Nanobody substitutions against reactive intermediate/imine deaminase

The starting design was a 119-residue nanobody (VHH) that lay across a helical face of reactive intermediate/imine deaminase and an adjoining loop.

Target sequence: MYKKEVIATDKAPKAIGPYSQAVKVGSWLFVSGQIPVDPATGEIVTGGIEKQTERVMENINNILIFSGMGLQDVIKTTIYLQNINEFAKFNETYAKFFPLEPPARATVEVSRLPKSVGIEIETIAYKE

Starting nanobody: QLQLVESGGGLVQPGGSLRLSCEASGFISRIDVTGWYRQAPGKQRELVAFIPDTGFTNYADSVKGRFTISRDNAKNTVYLQMNSLRPEDTAIYYCAAKSVKGEDSTVYWGKGTPVTVSS

Computed backbone of the complex, before any changes:
Amino acid sequence: MYKKEVIATDKAPKAIGPYSQAVKVGSWLFVSGQIPVDPATGEIVTGGIEKQTERVMENINNILIFSGMGLQDVIKTTIYLQNINEFAKFNETYAKFFPLEPPARATVEVSRLPKSVGIEIETIAYKE
Amino acid sequence: QLQLVESGGGLVQPGGSLRLSCEASGFISRIDVTGWYRQAPGKQRELVAFIPDTGFTNYADSVKGRFTISRDNAKNTVYLQMNSLRPEDTAIYYCAAKSVKGEDSTVYWGKGTPVTVSS
């Protein structure tokens, strides 16, 4: 038997619809797709795919920390890119946050993302 | 080829402090992230902290508030300041650096520096 724990921190963009920022079940954490919004200002980060990727990773990290986890506990990421031609720049930035043993990953191009951002990343983490 | 040399390990009493250094030398590519890892006898290697060339630092839960990772780019050196050391911090500490070019990455490892926390 397990209980669903809803995670909400003000260090990442608040959930403003019918979803949770993240949900924890036992040792598992399921993090909603993060977009490059600064939680302090509510503004979309500018500066191209590199700056947007960095912001997304920061939002994910803050949710992980609030949940008693870290980036090293991430086992799966799914990356939604608005423009697949930016993959190399995205990948170089992304790689800085997984120095070893990177998670399983899927990357796909999508026609549009919320708020017309360049990237969204959803995450699954596990920590015993 | 990039070489990493750790230093600053040793024997220290509980509650004490050590500062580890990881100096990069040789043919240096751009280093995108540097991390400290540790492995105690009979245990799996674990992340301690990492510092990207830009962006935020990251720490394992077990060391938050006690350890600080920092970088001196002029010396090509990354430091780990370890305060309030506990016996469970005893391990060989390894520095690793990653260089990323496009879709390719290379990880470079140091040989490790032992840290023993014991009375």

All structures and outcomes here were computed rather than measured, and real binding may differ. Numbering runs sequentially along each chain, without an antibody scheme.

The interface centred on target residues K96 to L100. Binder D32, V33, P52 and D53 surrounded target K96, with D53 forming a salt bridge. In CDR2, F50 and F56 met target F97, while binder Y37, V107 and W109 gathered around target L100. CDR3 ran along the target helix bearing N91, E92 and A95.

1. The G102Y variant, altered in CDR3, was predicted to be a weaker binder than the starting design, the first incumbent. The glycine backbone had hydrogen-bonded to target N91 and E92. Tyrosine only grazed them, and binder E103 lost contact with target F87. The ring probably kept the loop from lying close to the helix.

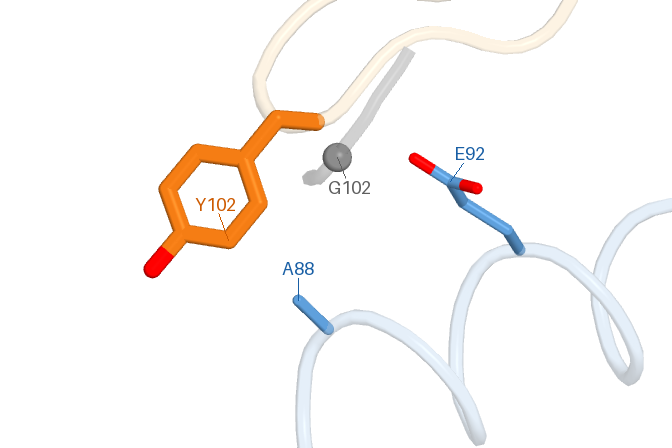
G102Y beside target A88 and E92, with the old side chain in gray, the new one in orange and target residues in blue. Here and below, any dashes link polar atoms that lie close in one sampled model; the discussion ignores those that don't recur across predictions.

2. With G102S, modelled binding appeared greatly diminished. Serine lost the same hydrogen bonds and found no stable partner, while contacts shifted elsewhere, including binder F56 leaving target M57 and L71. Since even a small side chain was costly, the loop may need a backbone shape that favors glycine.

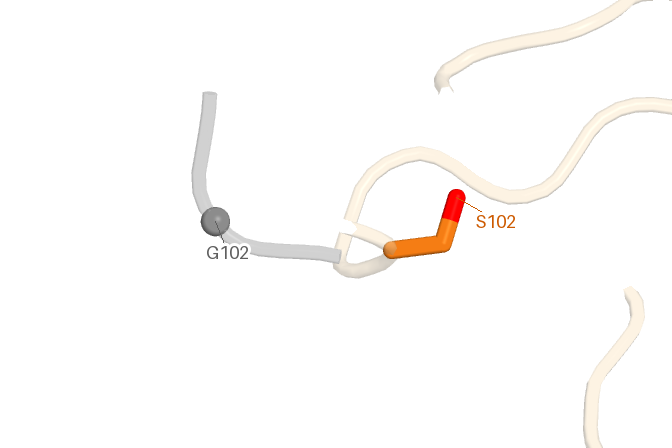
G102S with the old binder laid onto the new pose, and no target residue near enough to draw.

3. The D32W mutant, changed in CDR1, was expected to bind far less avidly than the incumbent. Tryptophan kept the contact with target K96 and also reached E92, but binder P52 lost target F97. Its bulk may have disturbed the seating of neighbouring CDR2.

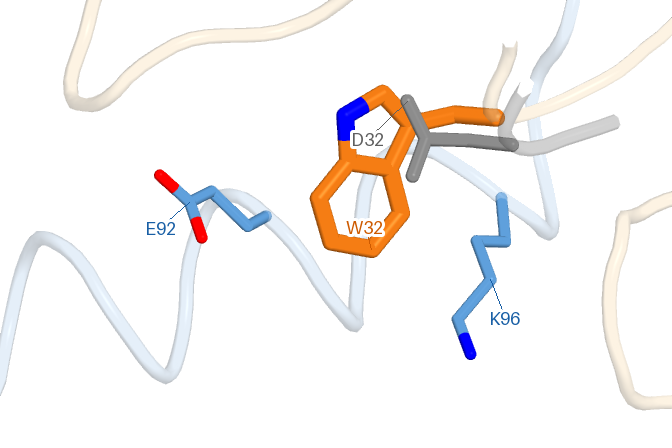
D32W with target E92 and K96.

4. The V33T variant was no different from the incumbent in predicted binding and was not kept. Similar to valine in shape, threonine preserved the CDR1 contacts with target K96 and P99 and added a hydrogen bond to the K96 backbone. Binder T54 also bonded to that lysine. The cost of stripping water from these polar groups may have offset the new bonds.

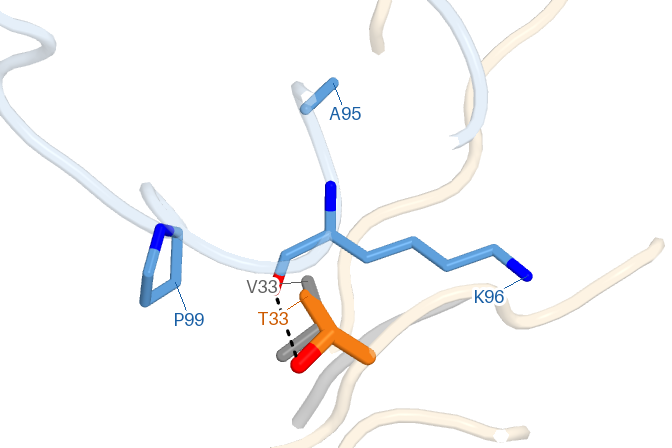
V33T with target A95, K96 and P99.

5. In the presence of V33Y, computed binding appeared sharply reduced. Valine had fitted against target K96 and P99, whereas the tyrosine variant could not be placed reliably on the target. Crowding was a plausible cause, though no dependable contacts were available to support it.

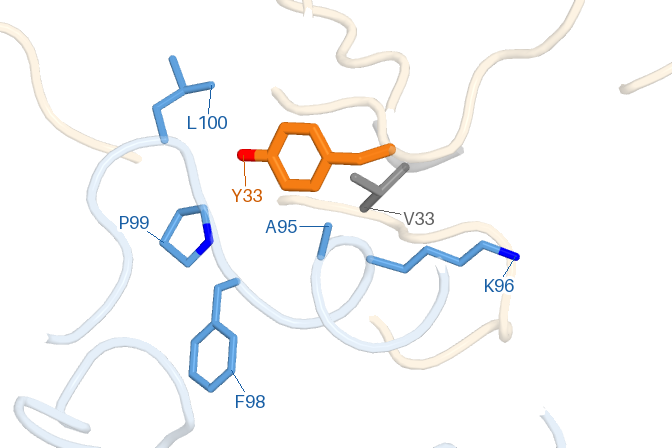
V33Y with target A95, K96, F98, P99 and L100.

6. The F50I mutant was expected to bind less avidly than the incumbent. The CDR2 phenylalanine had spanned target F97 and P99, but isoleucine reached only P99. Binder Y37 and K98 gained contacts around target L100, while binder V33, P52 and F56 lost target P99, F97 and M57, respectively. The ring seemed to support the surrounding hydrophobic packing.

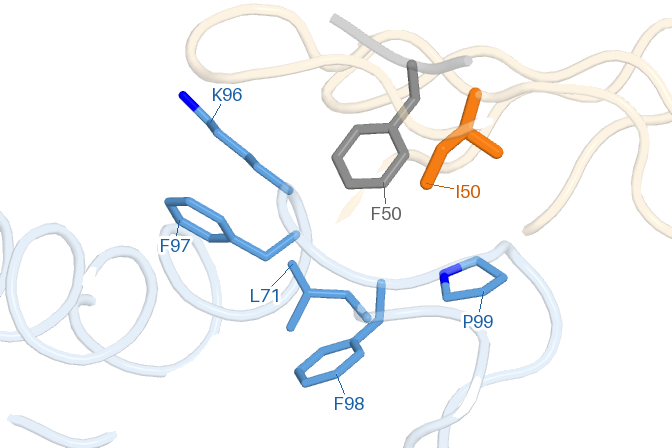
F50I with target L71 and K96 through P99.

7. The F56Q variant was predicted to be a weaker binder than the incumbent. Phenylalanine had rested against target M57, E58, N61, L71 and F97, whereas glutamine offered only a hydrogen bond to N61. That bond and some new contacts elsewhere apparently could not replace a ring covering a partly hydrophobic patch.

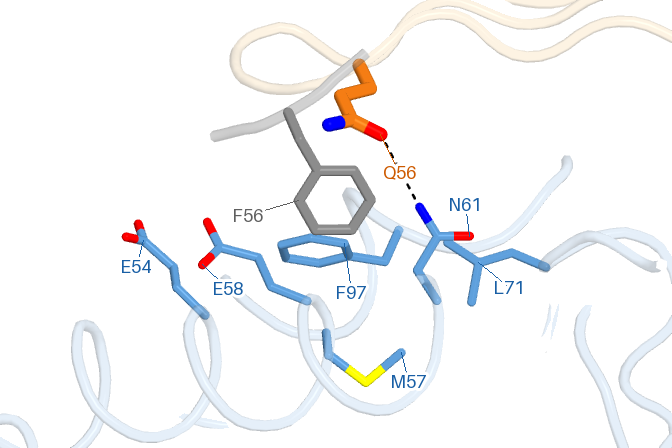
F56Q with target E54, M57, E58, N61, L71 and F97.

8. With F50V, modelled binding appeared diminished. Valine lost target F97 and scarcely reached P99. Despite gains near target Q72 and L100, the same neighbouring contacts disappeared as with isoleucine, suggesting that small branched side chains underfilled this site.

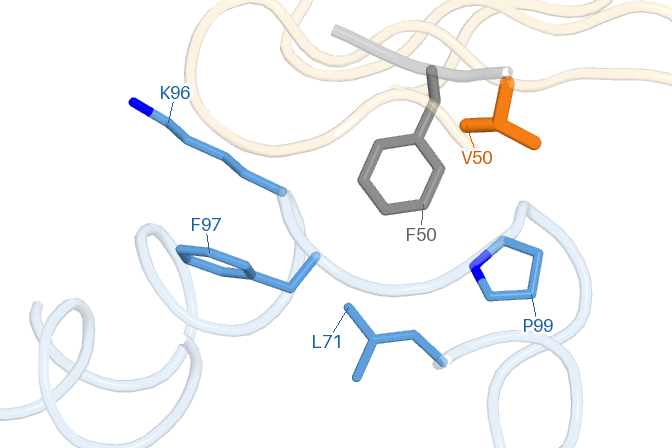
F50V with target L71, K96, F97 and P99.

9. The D32A mutant was expected to bind more avidly and became the incumbent. Alanine still lay against target K96, and binder T54 gained a hydrogen bond to that lysine. Aspartate had made no salt bridge there, so alanine may have avoided the cost of partly burying a charge without adding tryptophan's bulk.

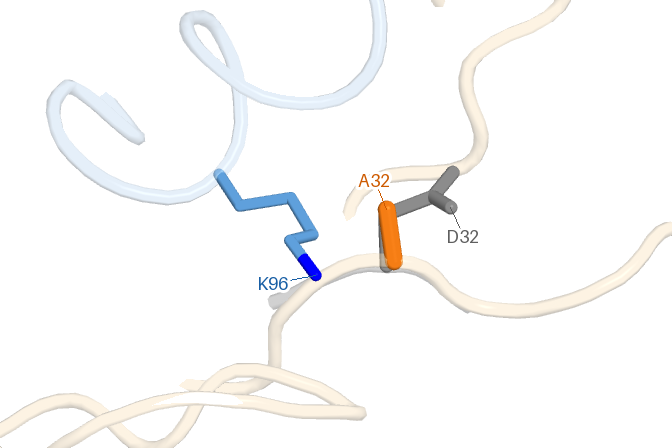
D32A with target K96.

10. The variant combining F50W and K101R was predicted to be a weaker binder than the D32A incumbent and was set aside. Tryptophan kept target P99 but traded F97 for Q72. In CDR3, arginine only brushed target E92, as lysine had. Binder K98 gained a bond to the target P99 backbone, but binder T54 lost target K96 and binder F56 lost target M57. This round alone could not assign the decline to either substitution.

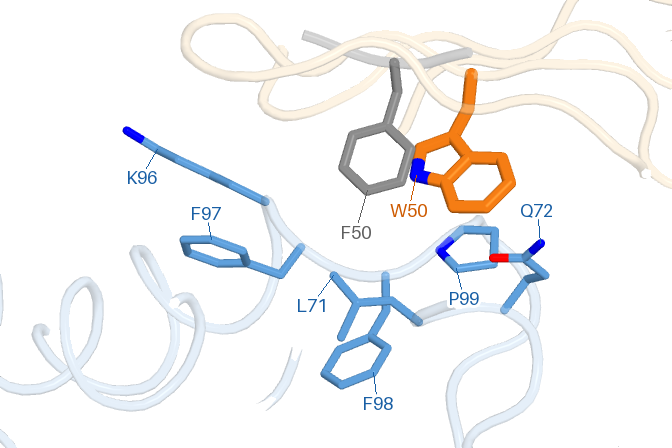
F50W with target L71, Q72 and K96 through P99.

11. With V33T and P52T together, computed binding appeared enhanced, and both joined D32A in the incumbent. Binder T33 hydrogen-bonded to the target K96 backbone and stayed against P99, while binder T52 touched K96 as proline had. Binder K98 gained a bond to the target A95 backbone, although T54 and F56 lost the same contacts as in round 10. V33T had been neutral on the starting design, so replacing the rigid proline may have helped the loops settle, but P52T was not tested alone.

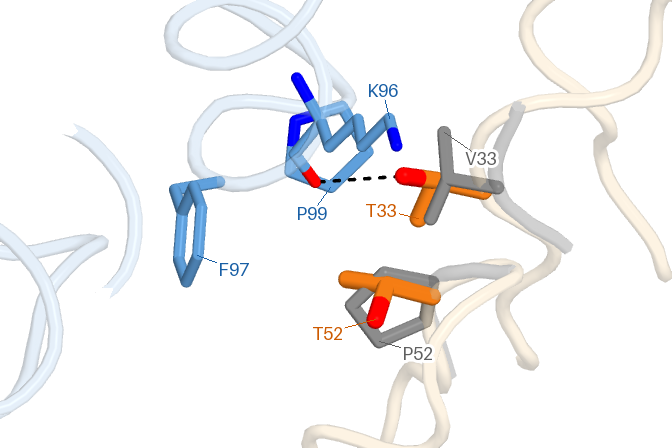
V33T and P52T with target K96, F97 and P99.

12. The K101H mutant was expected to bind about as well as the incumbent and was not kept. Histidine, like lysine, only skimmed target E92, suggesting that this CDR3 side chain contributed little.

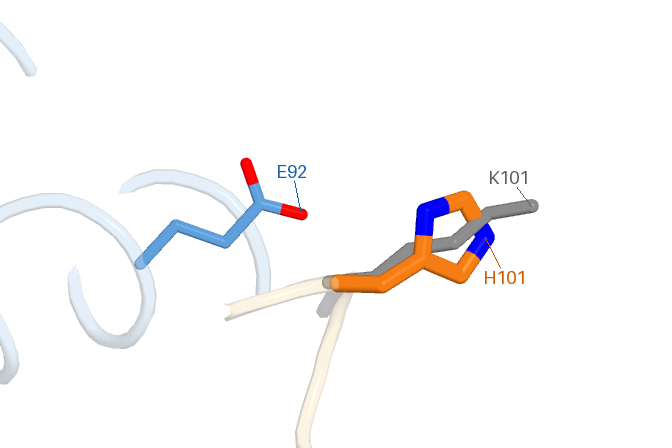
K101H with target E92.

13. The E103K variant was much like the incumbent in predicted binding and was not adopted. Glutamate had leaned on target F87, while lysine made only glancing contact with N91. Tolerance of a charge reversal suggested that neither the charge nor the F87 contact mattered much.

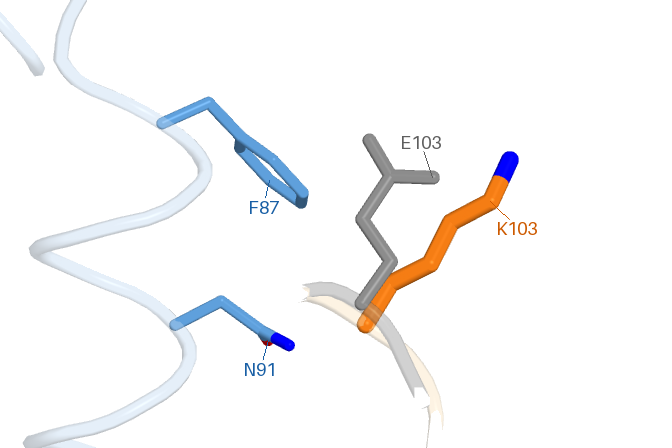
E103K with target F87 and N91.

14. With K101R alone, modelled binding appeared unaffected, and the incumbent stood. Arginine retained lysine's positive charge and its marginal contact with target E92, forming no salt bridge.

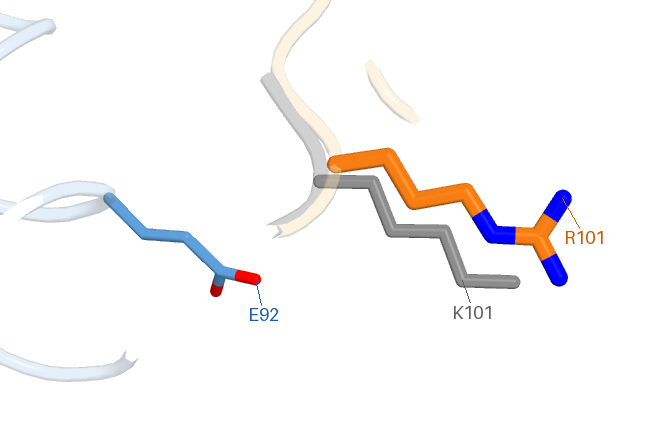
K101R with target E92.

15. The F50W mutant was expected to bind more avidly than the incumbent and replaced it. This time tryptophan retained target F97 and P99 and extended to L71, although binder K98 lost its bond to target A95. The larger ring probably covered the hydrophobic patch more fully. Unlike in round 10, the binder carried T33 and T52 and retained K101.

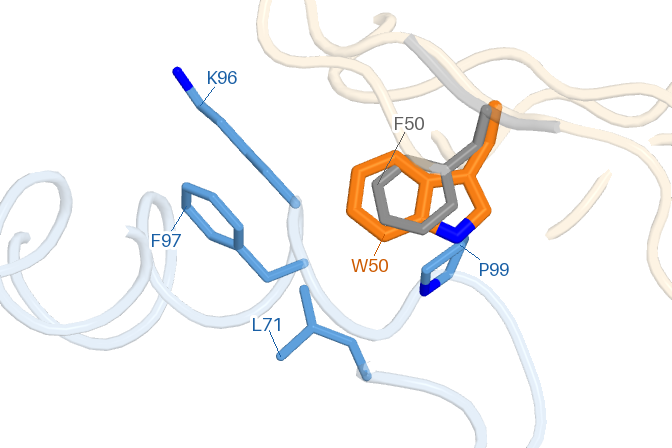
F50W with target L71, K96, F97 and P99.

16. The K101R variant was no different from the new incumbent in predicted binding and was not kept. Arginine, like lysine, hardly engaged target E92. Because it was harmless alongside W50 here, the contrast between rounds 10 and 15 more likely arose from the threonines at binder positions 33 and 52, which may have let tryptophan seat against target F97.

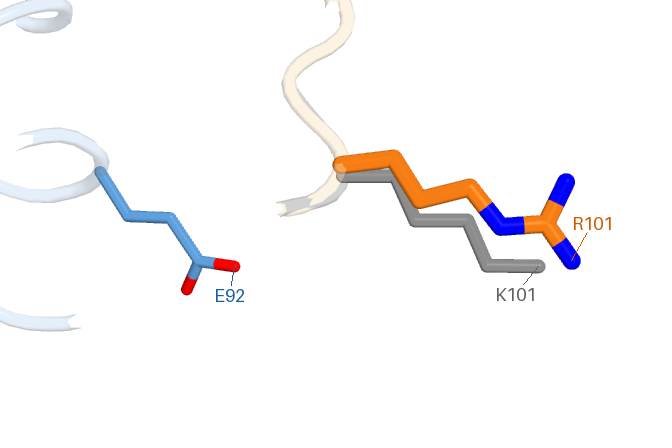
K101R beside target E92.

The best design was the incumbent from round 15, carrying D32A, V33T, F50W and P52T. It was predicted to bind far better than the starting design, and its interface was modelled with confidence.

Final nanobody: QLQLVESGGGLVQPGGSLRLSCEASGFISRIATTGWYRQAPGKQRELVAWITDTGFTNYADSVKGRFTISRDNAKNTVYLQMNSLRPEDTAIYYCAAKSVKGEDSTVYWGKGTPVTVSS

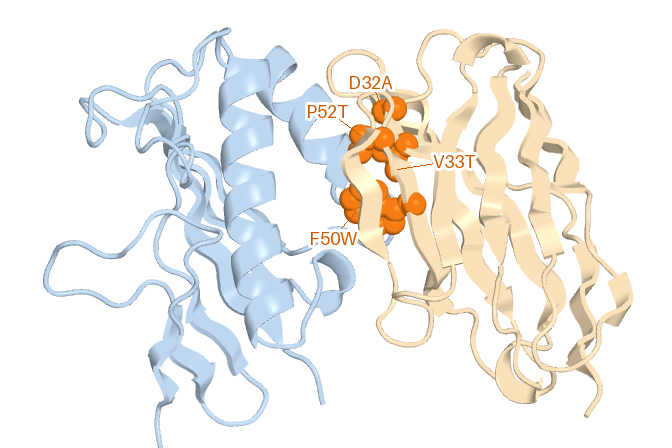
The whole final complex, with the target in pale blue, the binder in pale orange and side chains that differ from the start as orange spheres.

Overall, the predictions favored compact side chains around target K96: alanine at binder position 32 and threonines together at 33 and 52, with T33 bonding to the target backbone and D53 keeping its salt bridge. Over target L71, F97 and P99 they favored aromatic rings, namely phenylalanine at binder position 56 and tryptophan at 50, the latter helping only in the design with both threonines. They also favored glycine at binder position 102, whose backbone bonded to target E92. The contacts of binder Y37, V107 and W109 with target L100 persisted but went untested.

The predictions disfavored bulky rings at binder positions 32 and 33, smaller aliphatic residues at 50, glutamine at 56 and either replacement of G102. Substitutions at binder positions 101 and 103 made little computed difference on their own.